Nanobody recognition of a DUF7352 domain-containing protein

The site considered here, on a DUF7352 domain-containing protein from Lachnospiraceae, mixes nonpolar side chains with charged ones across several strands and loops. A binder must cover the greasy surface while leaving neighbouring charges and backbone groups with partners, whether its own or water. The structures and binding changes described below come from a prediction model's assessment of each variant, not from measurement.

Target sequence: MLIYKEQLPEDTMDVRLLELPFSTVEAARKAVLKIDMQYGTPCMWYQADAEEQCLISGKKNSFLVMAIGTGHDWGHVLSRDGYIGTALLYDGALVLHYFLLEKPNTEKTETEKQETKQ

Starting nanobody (VHH): QVQLVESGGGLVQAGGSLRLSCAASGSISDDYSLGWYRQAPGKQREVVATSVFRPRIGYADSVKGRFTISRDNDKNTVDLQMNNLKPEDTADYYCRAKEISPDPNPKKYWGQGTQVTVSS

The predicted pose of the binder on its target:
Amino acid sequence: MLIYKEQLPEDTMDVRLLELPFSTVEAARKAVLKIDMQYGTPCMWYQADAEEQCLISGKKNSFLVMAIGTGHDWGHVLSRDGYIGTALLYDGALVLHYFLLEKPNTEKTETEKQETKQ
Amino acid sequence: QVQLVESGGGLVQAGGSLRLSCAASGSISDDYSLGWYRQAPGKQREVVATSVFRPRIGYADSVKGRFTISRDNDKNTVDLQMNNLKPEDTADYYCRAKEISPDPNPKKYWGQGTQVTVSS
């Protein structure tokens, strides 16, 4: 069992890809130990077994991490189940809530009308 | 390499509407977070609206219900419809494209800005 660290987005309504050694987003969420600040940088610590098939094969999968500031809304697509933690930036002047989500398949989308509001 | 050009700014009376448009010279796929930001004189730049992997759309609380972001990956555009404008919406408005990648320092592209002035 090893503990790893990933840097998180520092702005509200911001996203980043994380390449993590988990086959599902549910497994990745359960592996999160803490969201906290390290030397002014928001970080996610997570636990992965070094002998897991994903780590042994070197396979990582992509997930989204999204940062949402208090009072900002990403509509109904953000589930409480995706919440992984909160960081207090600038001594609490900026509070960011983090959600770990599946990366949608973007390779081919059928011809589709412009996005519809949730 | 992505270049962004905003248009549609101008002077409008309070309660009026404007539509801002951002045209990209490179392909803007769902691998980009697209957003509109604004900066009022003497203030820091702030997020107004973002679009990430449709239909994931976020709005600042101050514009929710009044502004609508839309993106068209086929036309390489992202637009901001602004309704019921208020004097506090007066600012320079900027389009931003940011690569959604595992790089902790992803490439970001900004447009030149378009000025919106809302008179009372």

Residues are numbered sequentially along each chain, not by an antibody scheme. All mutations are in the binder, and each variant is made from and compared with the working design, the best so far.

1. P55->W + R56->M, in CDR2, is predicted to improve binding. P55 has no lasting contact, whereas W55 rests against target P104. R56 lies on target W74 and L101, while M56 settles among target L64, M66 and V77, and binder T50 gains contact with W74. An uncharged, flexible side chain plausibly suits this nonpolar patch better than arginine, although the two contributions cannot be separated. Both mutations enter the working design.

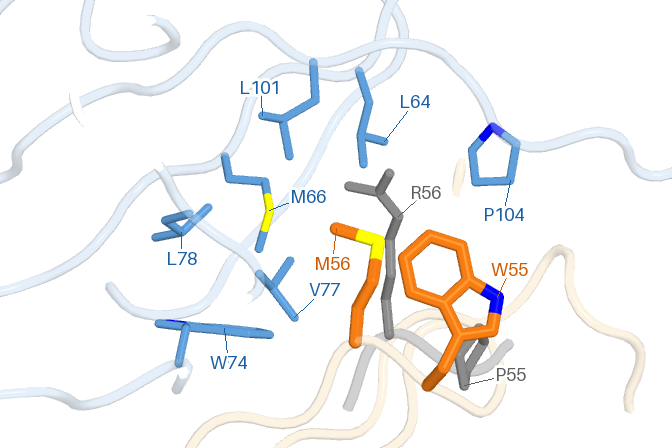
R56->M and P55->W, with old side chains in gray, new ones in orange and target residues, including L64, M66, V77 and P104, in blue. Each close-up shows one of several predicted models, with close polar atoms joined by dashes; the text goes by what most predictions agree on, which may be fewer bonds.

2. I100->L, in CDR3, scores level with the working design. Isoleucine sits against target V15 and L17, which leucine only grazes, and the backbone hydrogen bond from binder S101 to L17 disappears. Binder T50 exchanges side-chain packing on target M13 for a hydrogen bond to its backbone. The looser CDR3 fit carries no evident penalty, but I100 stays.

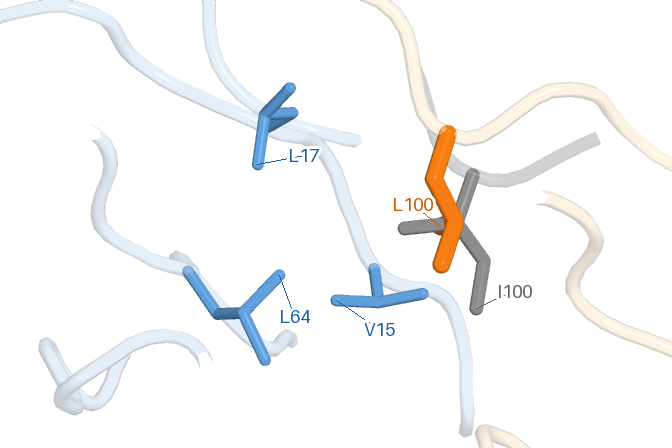
I100->L beside target V15, L17 and L64.

3. G58->S + Y59->W, in CDR2, leaves predicted binding essentially unchanged. Serine reaches target M13 and W74 more fully than glycine, but binder T50 loses W74, so one contact may simply replace another. Residue 59 keeps its hydrogen bond to target D73, which joins the two backbones and needs no particular ring. Neither mutation is kept.

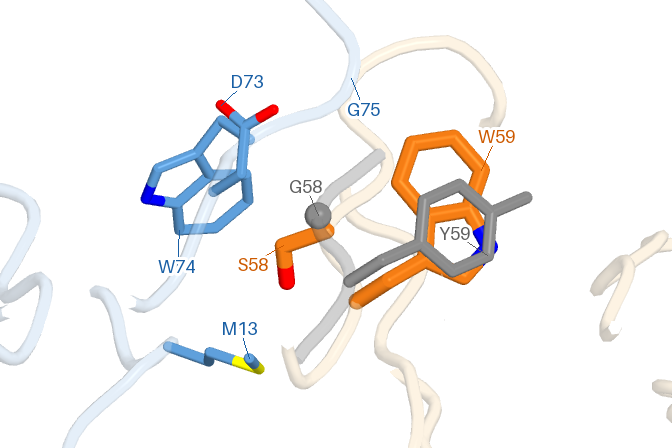
Y59->W and G58->S near target M13, D73 and W74.

4. D31->L, in CDR1, has a neutral predicted effect. Aspartate only brushes target T106, and leucine finds no stable partner, so the added nonpolar surface apparently goes unused. Binder M56 picks up target W74, but the working design stands.

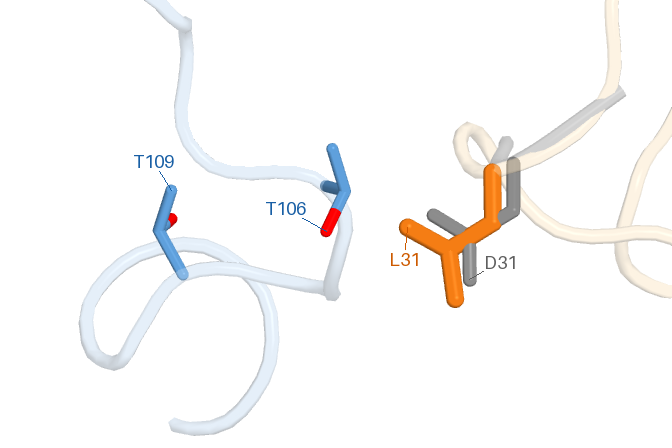
D31->L with target T106 and T109.

5. S29->T + S101->P is expected to reduce affinity. Residue 29, in CDR1, has no regular target contact in either form. In CDR3, S101 forms a backbone hydrogen bond with target L17, whereas proline merely skims R16 and L17, and binder P102 also loses L17. Proline lacks an amide hydrogen and restricts the backbone, making it the likelier cause. The pair is discarded.

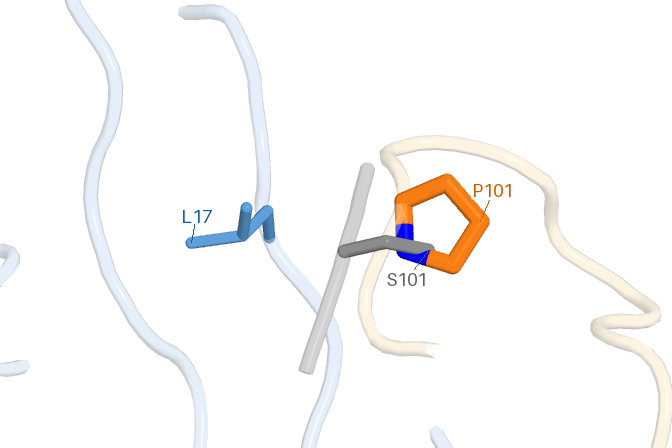
S101->P next to target L17.

6. K108->D, in CDR3, scores about the same as the working design. The charge reversal removes a salt bridge to target D11, and binder P104 leaves target Q7 and R16, while binder W55 gains target K113. Either that gain compensates or the salt bridge is worth little, as is common for ion pairs exposed to water. K108 is retained.

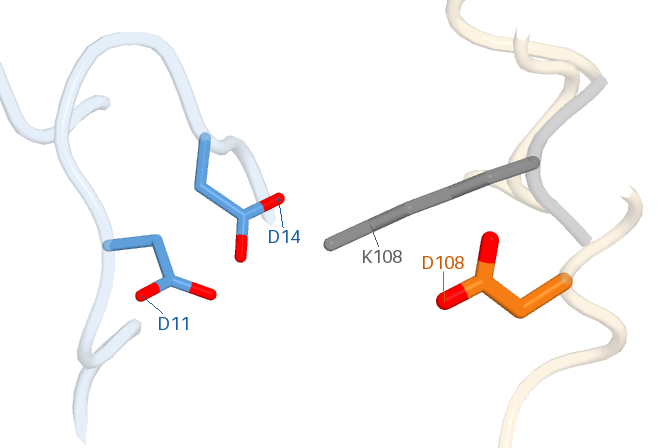
K108->D with target D11 and D14.

7. D31->L + I57->T is predicted to bind neither better nor worse. Residue 31 stays at the fringe of target T106, and T57 in CDR2, like isoleucine, only grazes target D73 and W74, now with G75. Elsewhere, binder M56 gains W74 and T50 loses target M13. Neither new side chain engages the target firmly, and neither is adopted.

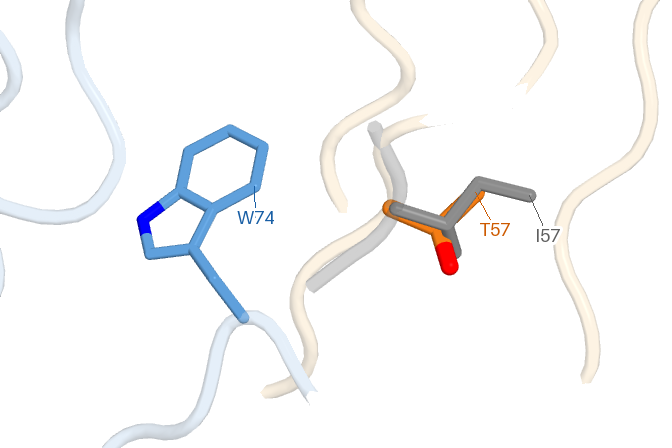
I57->T beside target W74.

8. M56->F + S101->V brings no appreciable change in expected affinity. Phenylalanine keeps methionine's contacts with target L64, M66 and V77 and adds W74 and L101, while binder V101 preserves the backbone bond to target L17. However, binder T50 and K98 lose their packing against target M13 and D14, respectively. The patch seems to accept a ring without a net reward, so the working design is unchanged.

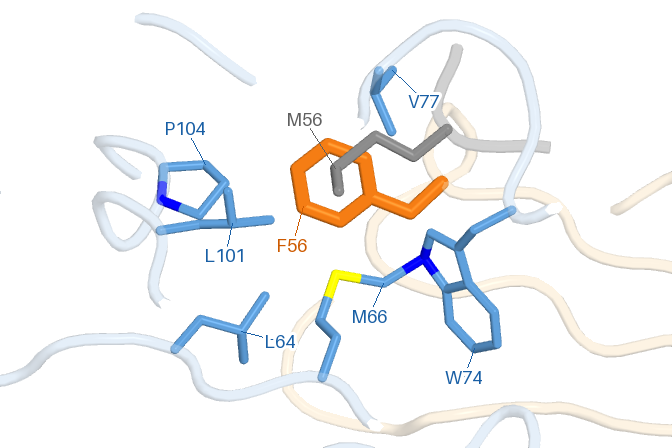
M56->F among target L64, M66, W74, V77 and L101.

9. For S33->V + R96->M, the predicted effect is negligible. In CDR1, serine lightly touches target V15, and valine touches D14 and V15 just as lightly. In CDR3, methionine gives up arginine's marginal contact with D14. Little is made or broken, and both mutations are set aside.

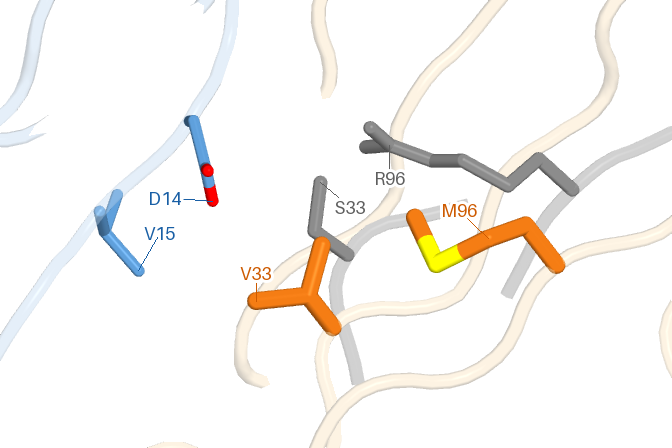
S33->V and R96->M near target D14 and V15.

10. I100->E + S101->G, in CDR3, is predicted to impair binding. Glutamate keeps contact with target V15 but loses L17 and brings a negative charge close to target D14. Glycine loses the backbone bond to L17, and binder T50 and V52 both come away from target W74. Charge repulsion and a more flexible loop may each contribute. The pair is rejected.

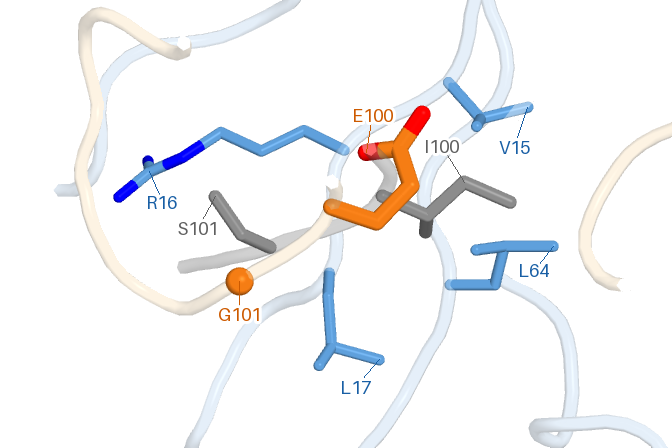
I100->E and S101->G against target V15, R16 and L17.

11. F53->Y + I57->K, in CDR2, scores above the working design. Tyrosine keeps phenylalanine's contacts with target L64 and P104, though not T106 in this model. Lysine, like isoleucine, is only loosely associated with target D73 and W74. The contacts do not explain the gain, although a positive charge near D73 could help at long range. Both mutations are carried forward.

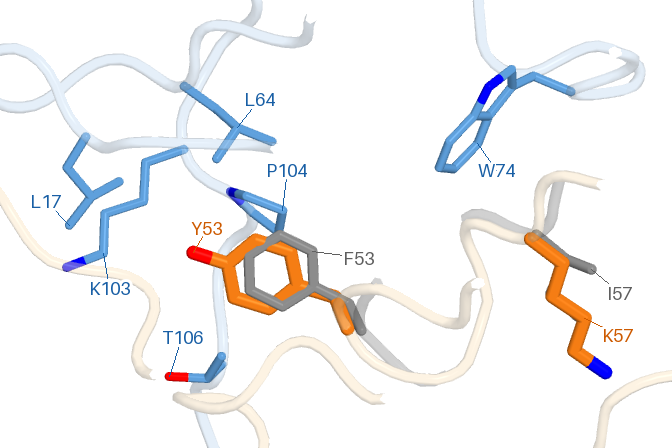
F53->Y and I57->K with target L64, W74, P104 and T106.

12. K98->Y, in CDR3, is expected to enhance affinity. Lysine lies against target D14 and forms a salt bridge with it. Tyrosine gives up both interactions but hydrogen-bonds to the backbone of target V15, as lysine does in the starting design, and binder K108 now pairs with D14. Tyrosine may therefore satisfy the backbone while leaving the carboxylate to another partner. Y98 joins the working design.

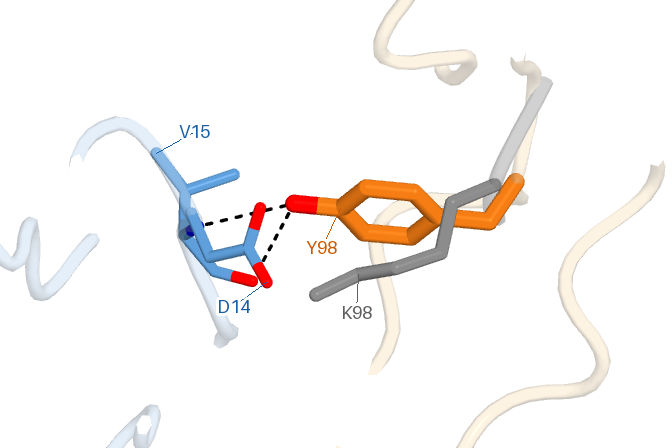
K98->Y beside target D14 and V15.

13. D31->T + T50->A makes no clear difference to predicted binding. In the working design, binder D31 now hydrogen-bonds to target T106, and threonine replaces that bond with simple packing. In CDR2, alanine touches target M13 and W74 just as threonine does, suggesting that a small side chain suffices there. Neither mutation is retained.

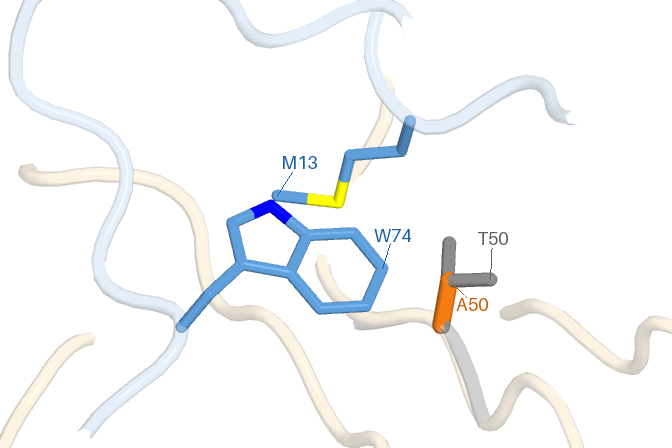
T50->A with target M13 and W74.

14. Y98->K + S101->T is predicted to bind worse. Lysine keeps the hydrogen bond to the target V15 backbone and regains its salt bridge to D14, but binder R96 and K108 both lose theirs to that residue. T101 preserves the backbone bond to target L17. Taken with variant 12, this points to the lysine, which may displace the other cations from D14. The working design keeps Y98 and S101.

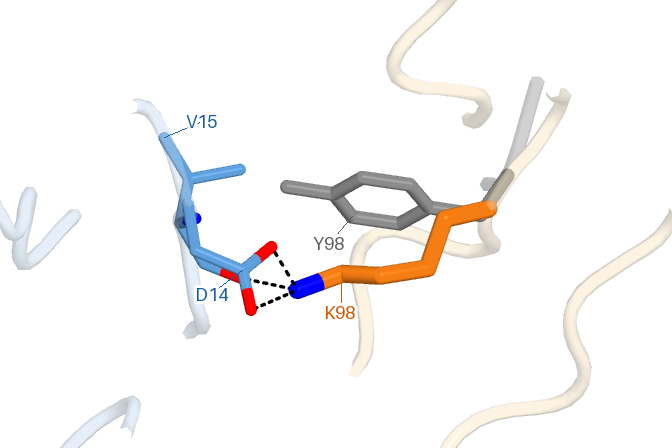
Y98->K beside target D14 and V15.

15. D31->S + S101->T scores on a par with the working design. S31 loses the hydrogen bond to target T106, T101 maintains the backbone bond to target L17, and binder I100 gains target R16. Threonine thus appears tolerated at 101, which supports attributing the previous loss to K98. The pair is not taken up.

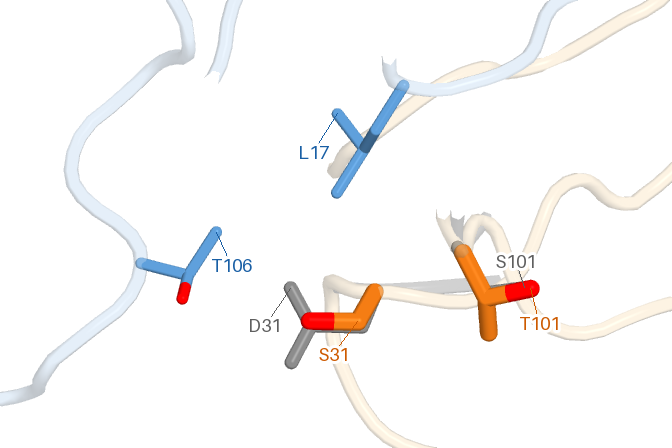
S101->T and D31->S with target L17 and T106.

16. With D30->Q + P104->L, expected affinity holds steady. In CDR1, glutamine rests on target T106 as aspartate does, so the charge seems dispensable. In CDR3, leucine keeps proline's contacts with target Q7 and R16 and adds L8, without evident benefit. The working design remains as it is.

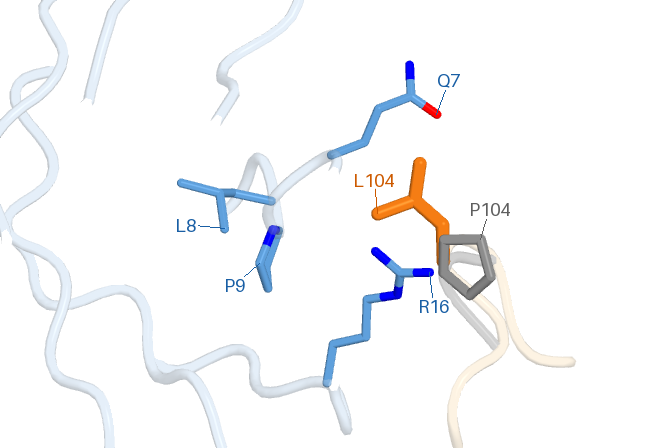
P104->L among target Q7, L8 and R16.

17. Y53->F is predicted to bind about as well as the working design. Tyrosine here contacts target L64, P104 and T106, and phenylalanine keeps the first two. The hydroxyl therefore seems to add little, hinting that K57 mattered in variant 11, although that mutation is never tested alone. Y53 stays.

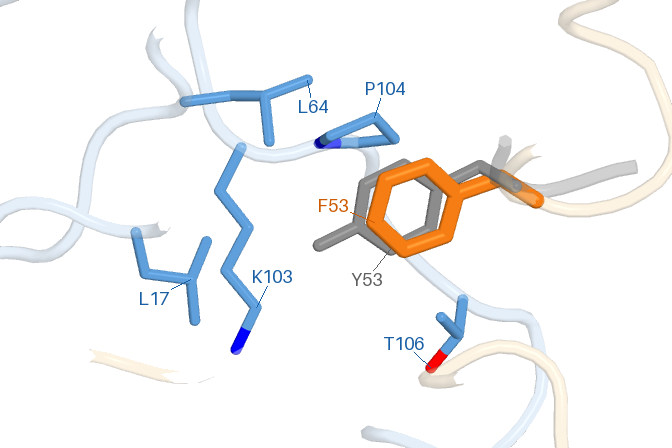
Y53->F with target L64, P104 and T106.

The best design overall is variant 12, which carries F53->Y + P55->W + R56->M + I57->K + K98->Y. It is predicted to bind far better than the starting nanobody, and its interface is modelled with confidence.

Final sequence: QVQLVESGGGLVQAGGSLRLSCAASGSISDDYSLGWYRQAPGKQREVVATSVYRWMKGYADSVKGRFTISRDNDKNTVDLQMNNLKPEDTADYYCRAYEISPDPNPKKYWGQGTQVTVSS

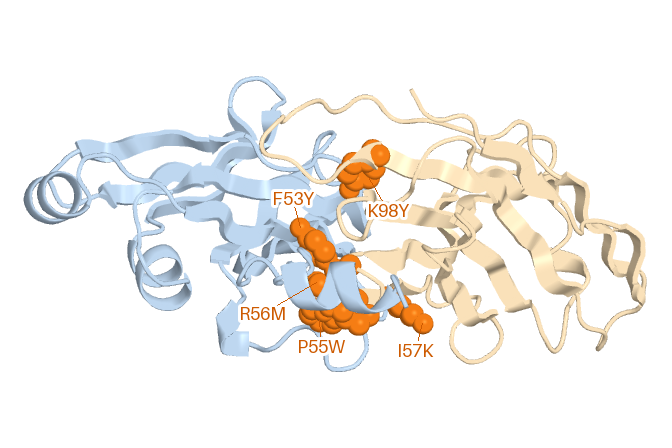
The whole final complex, with the target in pale blue, the binder in pale orange and side chains that differ from the start as orange spheres.

The predictions favor a binder whose CDR2 covers the target's nonpolar surface. This means an aromatic ring at binder position 53 against target L64 and P104, and tryptophan at 55 together with methionine or phenylalanine at 56, the latter facing target L64, M66 and V77. Small residues serve at binder position 50, beside target M13 and W74, and lysine at 57 may help, though its role is unresolved.

In CDR3, the predictions favor tyrosine over lysine at 98, bonded to the target V15 backbone while binder R96 and K108 pair with target D14. Position 100 suits an aliphatic side chain near target V15 and L17, and 101 accepts serine, threonine or valine, all of which can keep the backbone bond to L17. Proline or glycine at 101 and an acid at 100 are best avoided, although each appears only in a double mutant. The substitutions tried in CDR1, and extra bulk at binder positions 58, 59 and 104, bring no predicted gain.